Designing a minibinder against an actinomycete DUF5753 domain

The site on this DUF5753 domain-containing protein from Actinomycetes posed a problem of mixed chemistry. It was a largely helical surface, where alanines and a glycine lay among larger nonpolar side chains and a scattering of acidic and basic ones. A binder had to cover the nonpolar ground while accommodating charges of both signs. All structures and binding effects described here came from computational prediction, with none measured in the laboratory.

Target sequence: MYSPTLIPGLLQAEGYAAALLSSIGRFRGIPVNDGAEAGAARVDRSHIIREPGRRFVFLIEEAALTYRVGDADAMAAQLGYLLSAGALPSVSLGVVPSSVSRDQGMWPQEIFHVYDDNVVSVELLSAQVNITQPSEVEMYVRAFEQLRGMAVYGAAARALVVKAIEALA

Starting binder, 72 residues: GKRYQAFVFPNDDSDDPDAYVLYLIILDSDDSGGTGLEPVKFDIDEAAENKEKYPEAKDAFEEAVEEFEKNR

This is the structural model for those sequences.
């Protein structure tokens, strides 16, 4: 999964998820705002990242670590959770540094998930779009591989997350 | 007031691939919009001594260690 703007749903902490879903509900004009309940449900479904035999690759832009969702407590919990969840055996967390050269690489455009190289899910403002046309799926696979090559991992990725935590002050 | 959160992740200052840190985040928010933040790291095997320095963080430490052990 690649996200230039938001923390991936499977990696969201409860406070961040609740705040995000509340904000989406307000934008869409939903009269009953149950963001806390929806956030808890999202976290409950994220247990799959701990299951053996599964492999998840997450790529996030460094800027996504800095966009404020919820209060400082929610952001601190979210960024701290990236450090612990990123260390899970089934998880690969890459962070694309803001300083990386884009000339021979890829730009942030949209949030997308590539499933088994044959389905792409794209999150648009008004819809979630599923793409199965092979030539279009191949474009997203190529974009993902370019972004994956631009990212840092392990200690370097953790350093960027810690930097974002300290910037909350 | 002060808020305490803790997390466990690999110790990047160690050559041991099984070494972990307990990372404590202390947040002190006020009405003026200012946020005080104090990060503190300990080696997880030595966390007992450091837990005594931050008695108000006891629940946060226990939750972080419990979650870490559950997912080992």
């Amino acid at each position: 999964m690649y996200s230039p703007t938001l923390i991936p749903g499977l990696l969201q902490a409860e406070g961040y998820a609740a705040a995000l879903l509340s904000s989406i509900g307000r934008f869409r004009g939903i009269p009953v705002n149950d963001g806390a309940e929806a956030g808890a449900a999202r976290v409950d479904r994220s247990h799959i990242i701990r299951e053996p035999g599964r492999r998840f690759v997450f790529l996030i832009e460094e800027a996504a670590l800095t966009y404020r969702v919820g209060d400082a407590d929610a952001m601190a919990a979210q960024l701290g959770y990236l450090l612990s969840a990123g260390a899970l055996p089934s998880v690969s967390l890459g962070v694309v540094p803001s300083s990386v050269s884009r000339d021979q690489g890829m730009w942030p455009q949209e949030i997308f998930h590539v499933y088994d190289d044959n389905v792409v899910s794209v999150e648009l403002l008004s819809a979630q779009v599923n793409i199965t046309q092979p030539s279009e799926v191949e474009m997203y696979v190529r974009a993902f591989e370019q972004l994956r090559g631009m990212a840092v991992y392990g200690a370097a990725a953790r350093a960027l997350v810690v930097k974002a935590i300290e910037a909350l002050a | 007031g002060k808020r305490y959160q803790a997390f466990v992740f690999p110790n990047d200052d160690s050559d041991d691939p099984d070494a972990y840190v307990l990372y404590l985040i202390i947040l002190d928010s006020d009405d003026s919009g200012g946020t005080g933040l104090e990060p503190v790291k300990f080696d997880i095997d030595e966390a007992a001594e450091n837990k005594e320095k931050y008695p108000e963080a006891k629940d946060a430490f226990e939750e972080a260690v419990e979650e870490f052990e559950k997912n080992r």

The starting binder presented three strands to the target. On the first, Arg3 and Gln5 met target Asp73, Phe7 lay over target Ala77, Gly80 and Tyr81, and Phe9 rested against target Leu83 and Arg158. Binder Tyr23, Ile25 and Leu27 contributed from the second strand, and Leu37 and Pro39 from the third, while the second helix reached target Arg50. A script chose the mutations, applying each set to the best design so far, the incumbent. Every mutation was in the binder.

Trial 1. Glu67Gln was predicted to be tolerated, with no real change in binding. Glu67, on the second helix, had formed a salt bridge with target Arg50, whereas the neutral amide kept no steady contact. Elsewhere, binder Val8 gained a backbone hydrogen bond to target Ser84. Either the salt bridge was worth little or the new bond offset its loss. The starting design remained the incumbent.

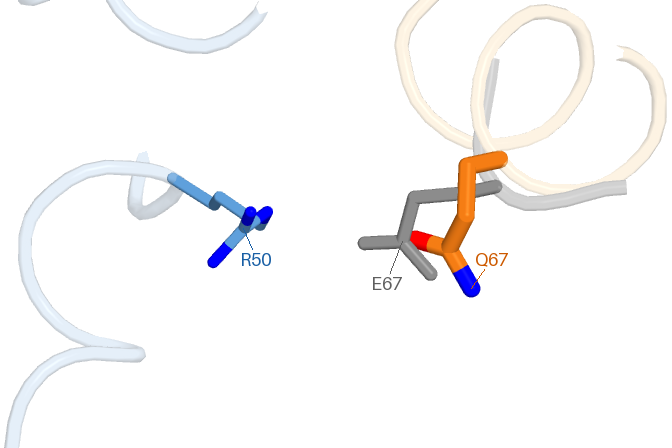
Glu67Gln near target Arg50, with the old side chain in gray, the new one in orange and target residues in blue. Here and below, any dashes link polar atoms that lie close in one sampled model; the text counts only contacts that most of the models share.

Trial 2. With Gln5His, the modelled interaction got stronger. Gln5 had hydrogen-bonded to the target backbone at Asp73 and Ala77. His5 hydrogen-bonded to Asp73 and still packed against Ala77. Binder Phe7 added a contact with target Ser84, binder Leu27 moved from target Asp73 to Ala72 and Ala76, and binder Pro39 drew back from target Glu166. The imidazole may have suited this spot by offering a donor to the acid and a flat face to the alanine. His5 was carried forward.

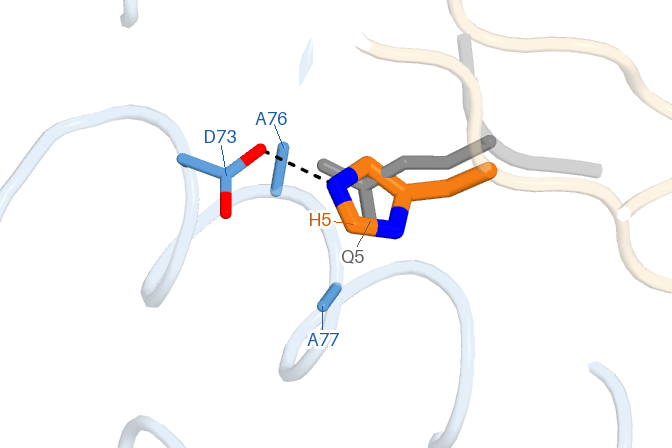
Gln5His with target Asp73, Ala76 and Ala77.

Trial 3. His5Lys, Phe7Met, Tyr23Phe and Glu67Arg together produced a large predicted loss. The model could not place the variant reliably, so its contacts were unknown. The set removed the histidine that bonded to target Asp73, the ring over target Gly80 and the hydroxyl of the tyrosine lying on target Leu83 and Ile165. It also put a positive charge where the binder had faced target Arg50. Any of these could have contributed, and none was kept.

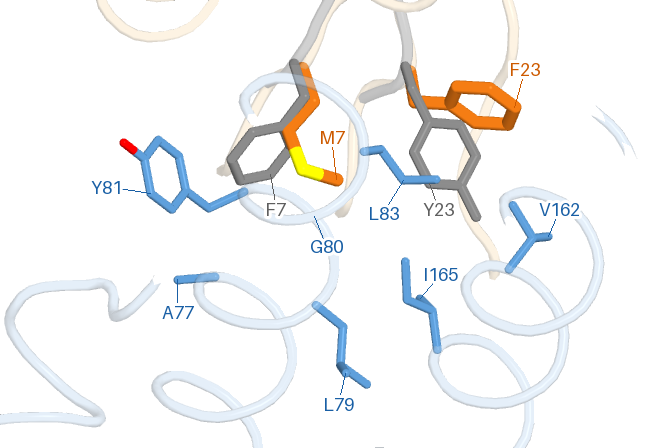
Phe7Met and Tyr23Phe, overlaid on the incumbent's pose, with target Ala77, Gly80, Tyr81, Leu83 and Ile165 among the residues drawn.

Trial 4. Glu66Lys left predicted binding essentially unchanged. Neither side chain at this second-helix position made steady contact with the target. The neighboring Glu67 lost its salt bridge to target Arg50, again suggesting that the pair was dispensable. The incumbent stayed.

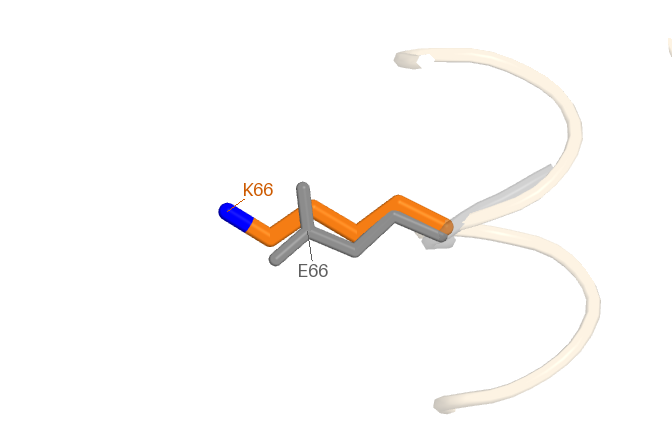
Glu66Lys, with no target residue near enough to draw.

Trial 5. The combination of Phe9Tyr, Leu37Pro, Pro39Asp and Glu67Asp was predicted to be tolerated, with no net gain. Tyr9 retained the phenylalanine's packing against target Leu83 and Arg158. Pro37 still covered target Ile165 and Leu168 but missed Ala169. Asp39 brought a like charge close to target Glu166, and the shorter Asp67 only grazed target Arg50. Preserving the aromatic and nonpolar contacts seemed sufficient, although opposing effects might have cancelled. The set was not adopted.

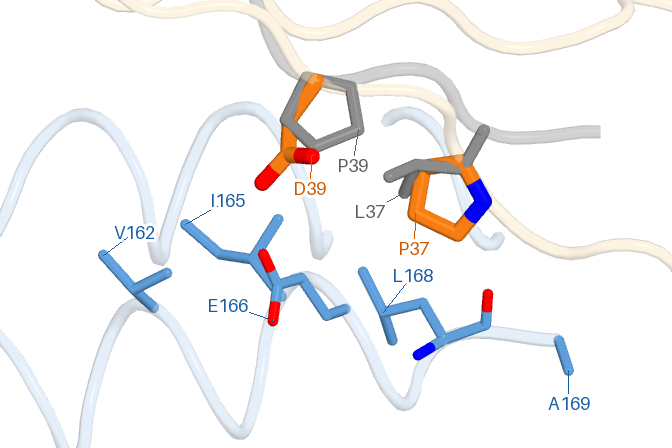
Leu37Pro and Pro39Asp with target Val162, Ile165, Glu166, Leu168 and Ala169.

Trial 6. Phe9Gln made a far poorer predicted binder. No dependable binding arrangement emerged, and this time a single mutation was responsible. The phenyl ring had packed against target Leu83 and Arg158, a pairing well suited to an aromatic group, which can bury a leucine and lie along an arginine. A polar amide probably could not replace that nonpolar surface. Phe9 was retained.

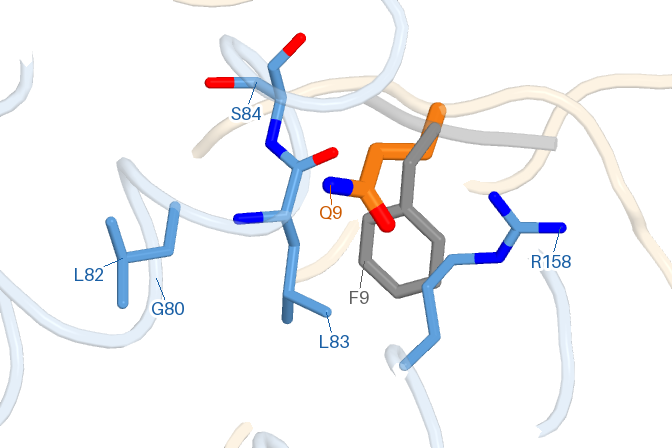
Phe9Gln, overlaid on the incumbent's pose, with target Gly80, Leu82, Leu83, Ser84 and Arg158.

Trial 7. Ala60Val with Phe68Trp was predicted to boost binding. Both positions lay on the second helix, and neither touched the target steadily before or after. The only new contact was between binder Leu27 and target Asp73, which hardly explained the result. The larger side chains may have altered the binder's own packing, but their effects could not be separated. Both entered the incumbent.

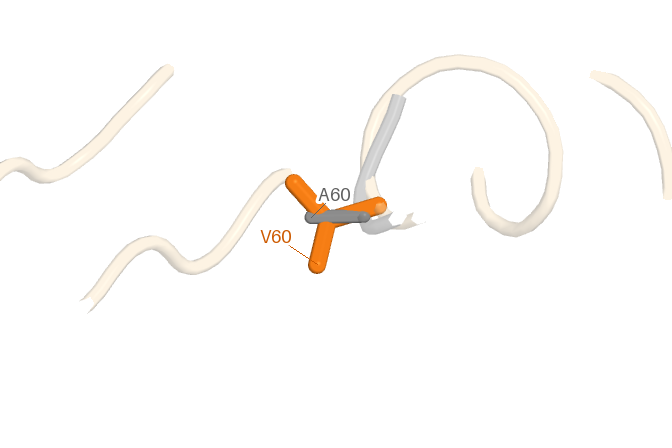
Ala60Val, with no target residue within drawing range.

Trial 8. Arg3Tyr, Asp12Arg, Tyr23Phe and Leu27Val were predicted to be severely damaging as a group. The variant had no trustworthy placement on the target. In the incumbent, Arg3 had paired with target Asp73, and the loop residue Asp12 with target Arg158. The mutations removed both charge matches and risked repulsion between two arginines. They also took the hydroxyl from Tyr23 and shortened the side chain covering target Ala72, Asp73 and Ala76. No single cause could be assigned, and the incumbent stood.

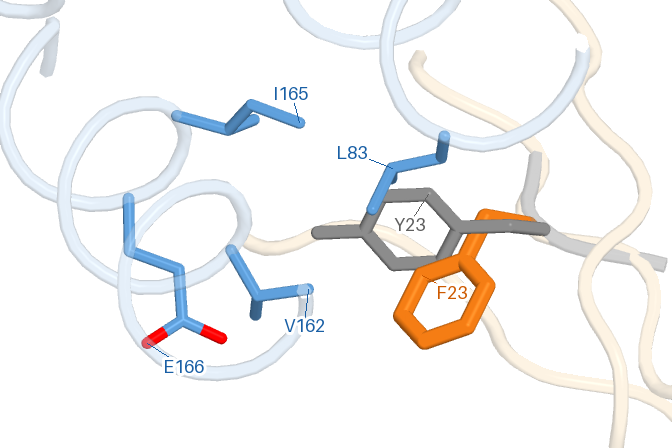
Tyr23Phe, overlaid on the incumbent's pose, with target Leu83, Val162, Ile165 and Glu166.

Trial 9. Gly36Thr and Pro39Thr yielded a predicted gain. On the third strand, Thr36 made no steady target contact, like the glycine before it, and Thr39 only brushed target Ile165 and Glu166. Binder Tyr23 gained packing against target Val162, while binder Leu37 lost target Ala169. Threonine generally suits strands better than glycine or proline, so a more regular strand was a plausible explanation. The pair was carried forward.

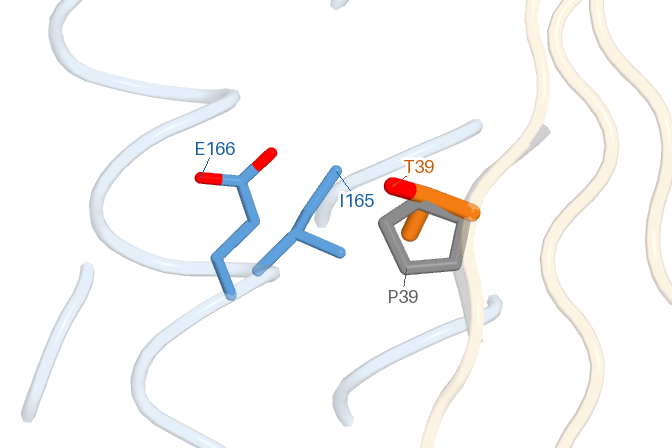
Pro39Thr with target Ile165 and Glu166.

Trial 10. Under Phe9Met and Asp12Gly, the modelled interaction got weaker. Met9 still packed against target Leu83 and Arg158, but Gly12 gave up both the salt bridge to Arg158 and the contact with target Ala155. Binder Leu37 regained target Ala169. The missing aspartate was the most visible cost, though exchanging a ring for a flexible chain could also have mattered. Neither mutation was kept.

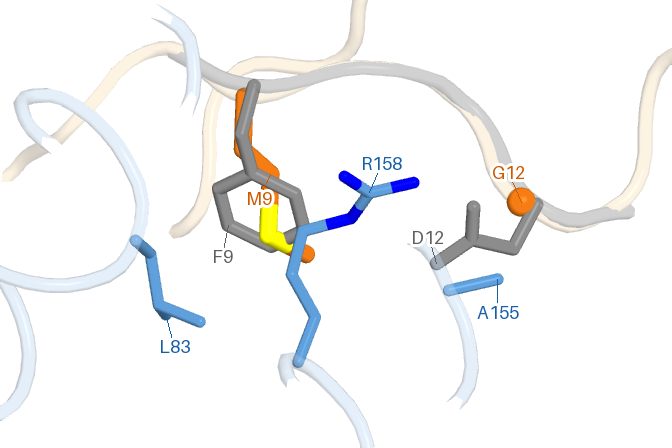
Phe9Met and Asp12Gly with target Leu83, Ala155 and Arg158.

Trial 11. Phe7Met, Phe9Tyr, Pro10Asp and Leu37His were predicted to diminish binding sharply. The modelled complex was too uncertain for contacts to be read. Tyr9 had been accommodated in trial 5, which made the other changes likelier causes. Asp10 put a charge where proline had packed against target Ala87 and Arg158, and His37 made the contact with target Leu168 more polar. Met7 had now appeared in two large predicted losses, though never alone. The incumbent was unchanged.

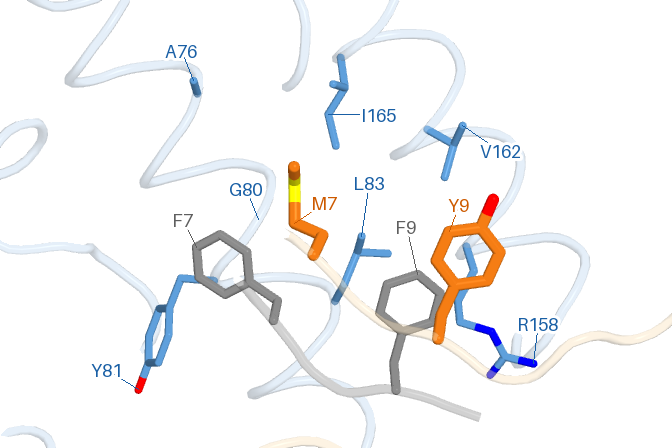
Phe7Met and Phe9Tyr with target residues including Gly80, Tyr81, Leu83 and Arg158.

Trial 12. His5Asn plus Leu37Lys gave a poorer predicted binder. Asn5 kept the hydrogen bond to target Asp73 and the packing on target Ala77. Lys37 traded target Leu168 for Ile165, Glu166 and Ala169, forming a salt bridge with Glu166 and a hydrogen bond to its backbone. Binder Tyr23 and Thr39 also bonded to that glutamate, while binder Leu27 lost target Ala76. The added polar contacts perhaps did not repay the cost of shedding water, or the smaller Asn5 fitted less well. Both mutations were dropped.

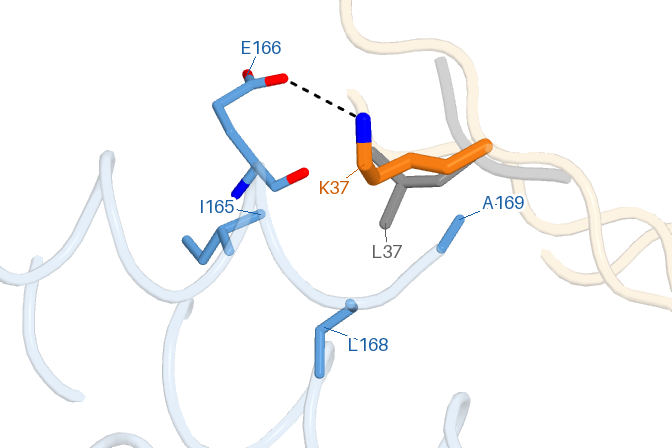
Leu37Lys with target Ile165, Glu166, Leu168 and Ala169.

Trial 13. Glu66Lys, now on the newer incumbent, brought neither a predicted gain nor a loss. Position 66 again had no steady partner on the target. Binder Leu27 slipped off target Ala76 and binder Leu37 off target Leu168, suggesting some play in those contacts. The mutation was not taken up.

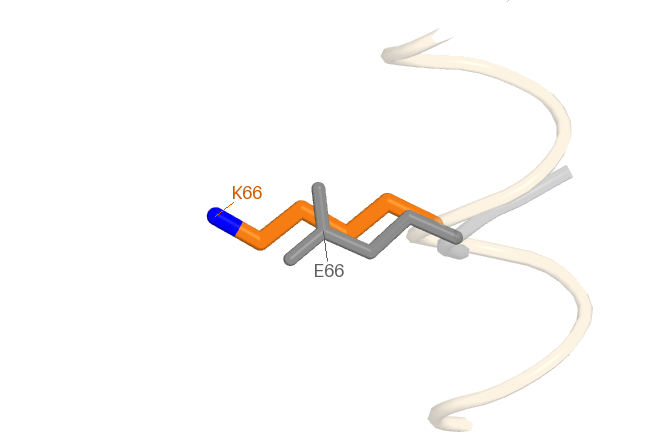
Glu66Lys, with no target residue close enough to show.

Trial 14. Asp45Ser, Ala47Val, Phe61Met and Glu66Lys were together predicted to be advantageous. Position 45 lay in a loop, 47 in the first helix, and 61 and 66 in the second, all without steady target contacts before or after. Binder Leu37 recovered target Ala169, but the contacts otherwise offered no explanation. Since Glu66Lys alone had twice been neutral, the benefit probably required at least one of the other mutations. All four were carried forward.

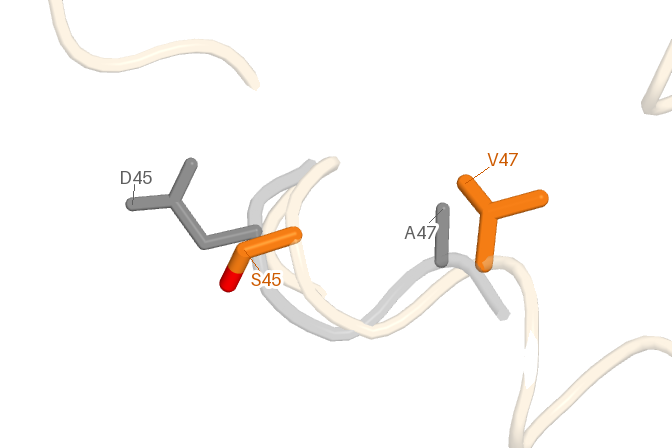
Asp45Ser and Ala47Val, with no target residue near enough to draw.

Trial 15. Ala19Ser with Ser29Lys left the modelled interaction about as strong as before. The loop position 19 had no steady target contact in either form. Lys29, on the second strand, came within glancing reach of target Asp71, which the serine had not engaged. The charges were complementary, but they apparently met too loosely to help. The incumbent stayed.

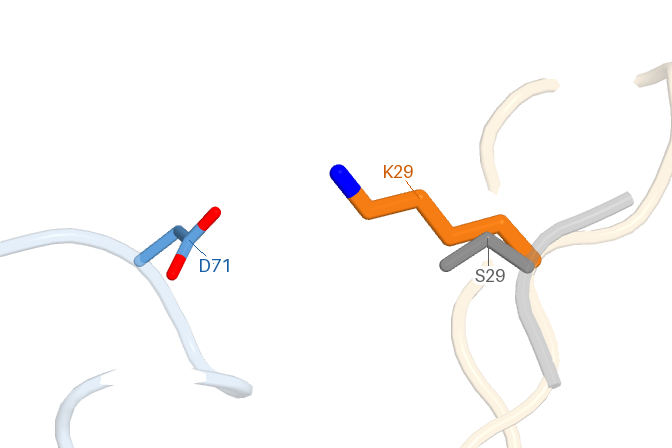
Ser29Lys with target Asp71.

The best design overall came from trial 14. It was a far better predicted binder than the start and had a confidently modelled interface. It carried Gln5His, Gly36Thr, Pro39Thr, Asp45Ser, Ala47Val, Ala60Val, Phe61Met, Glu66Lys and Phe68Trp.

Final binder: GKRYHAFVFPNDDSDDPDAYVLYLIILDSDDSGGTTLETVKFDISEVAENKEKYPEAKDVMEEAVKEWEKNR

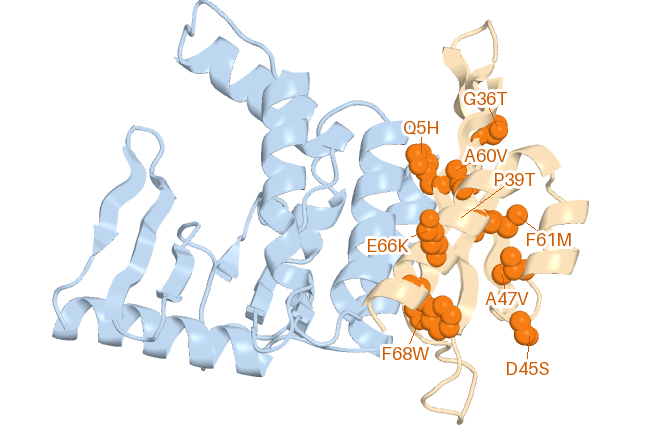
The final complex, with the target in pale blue, the binder in pale orange and side chains differing from the start as orange spheres.

Overall, the predictions favored a nonpolar strand face with matched polar groups at its ends. The clearest requirement was at binder position 9, where phenylalanine, or apparently tyrosine, suited target Leu83 and Arg158. Binder Phe7 covered the shallow patch around target Gly80, and Pro10 met target Ala87. Binder Tyr23, Ile25, Leu27 and Leu37 extended the cover across target Ala72, Ala76, Leu83, Val162, Ile165 and Ala169. Histidine was preferred to glutamine at binder position 5, facing target Asp73. Binder Arg3 beside Asp73 and Asp12 beside target Arg158 appeared worth keeping, although neither was tested alone, whereas the salt bridge to target Arg50 seemed optional.

The predictions also favored the paired threonines on the third strand and some grouped changes away from the interface. They argued most firmly against a polar amide at position 9. More tentatively, they argued against losing the ring at 7 or the acid at 12, and against putting charged or polar side chains at 10 and 37, even where new hydrogen bonds could form.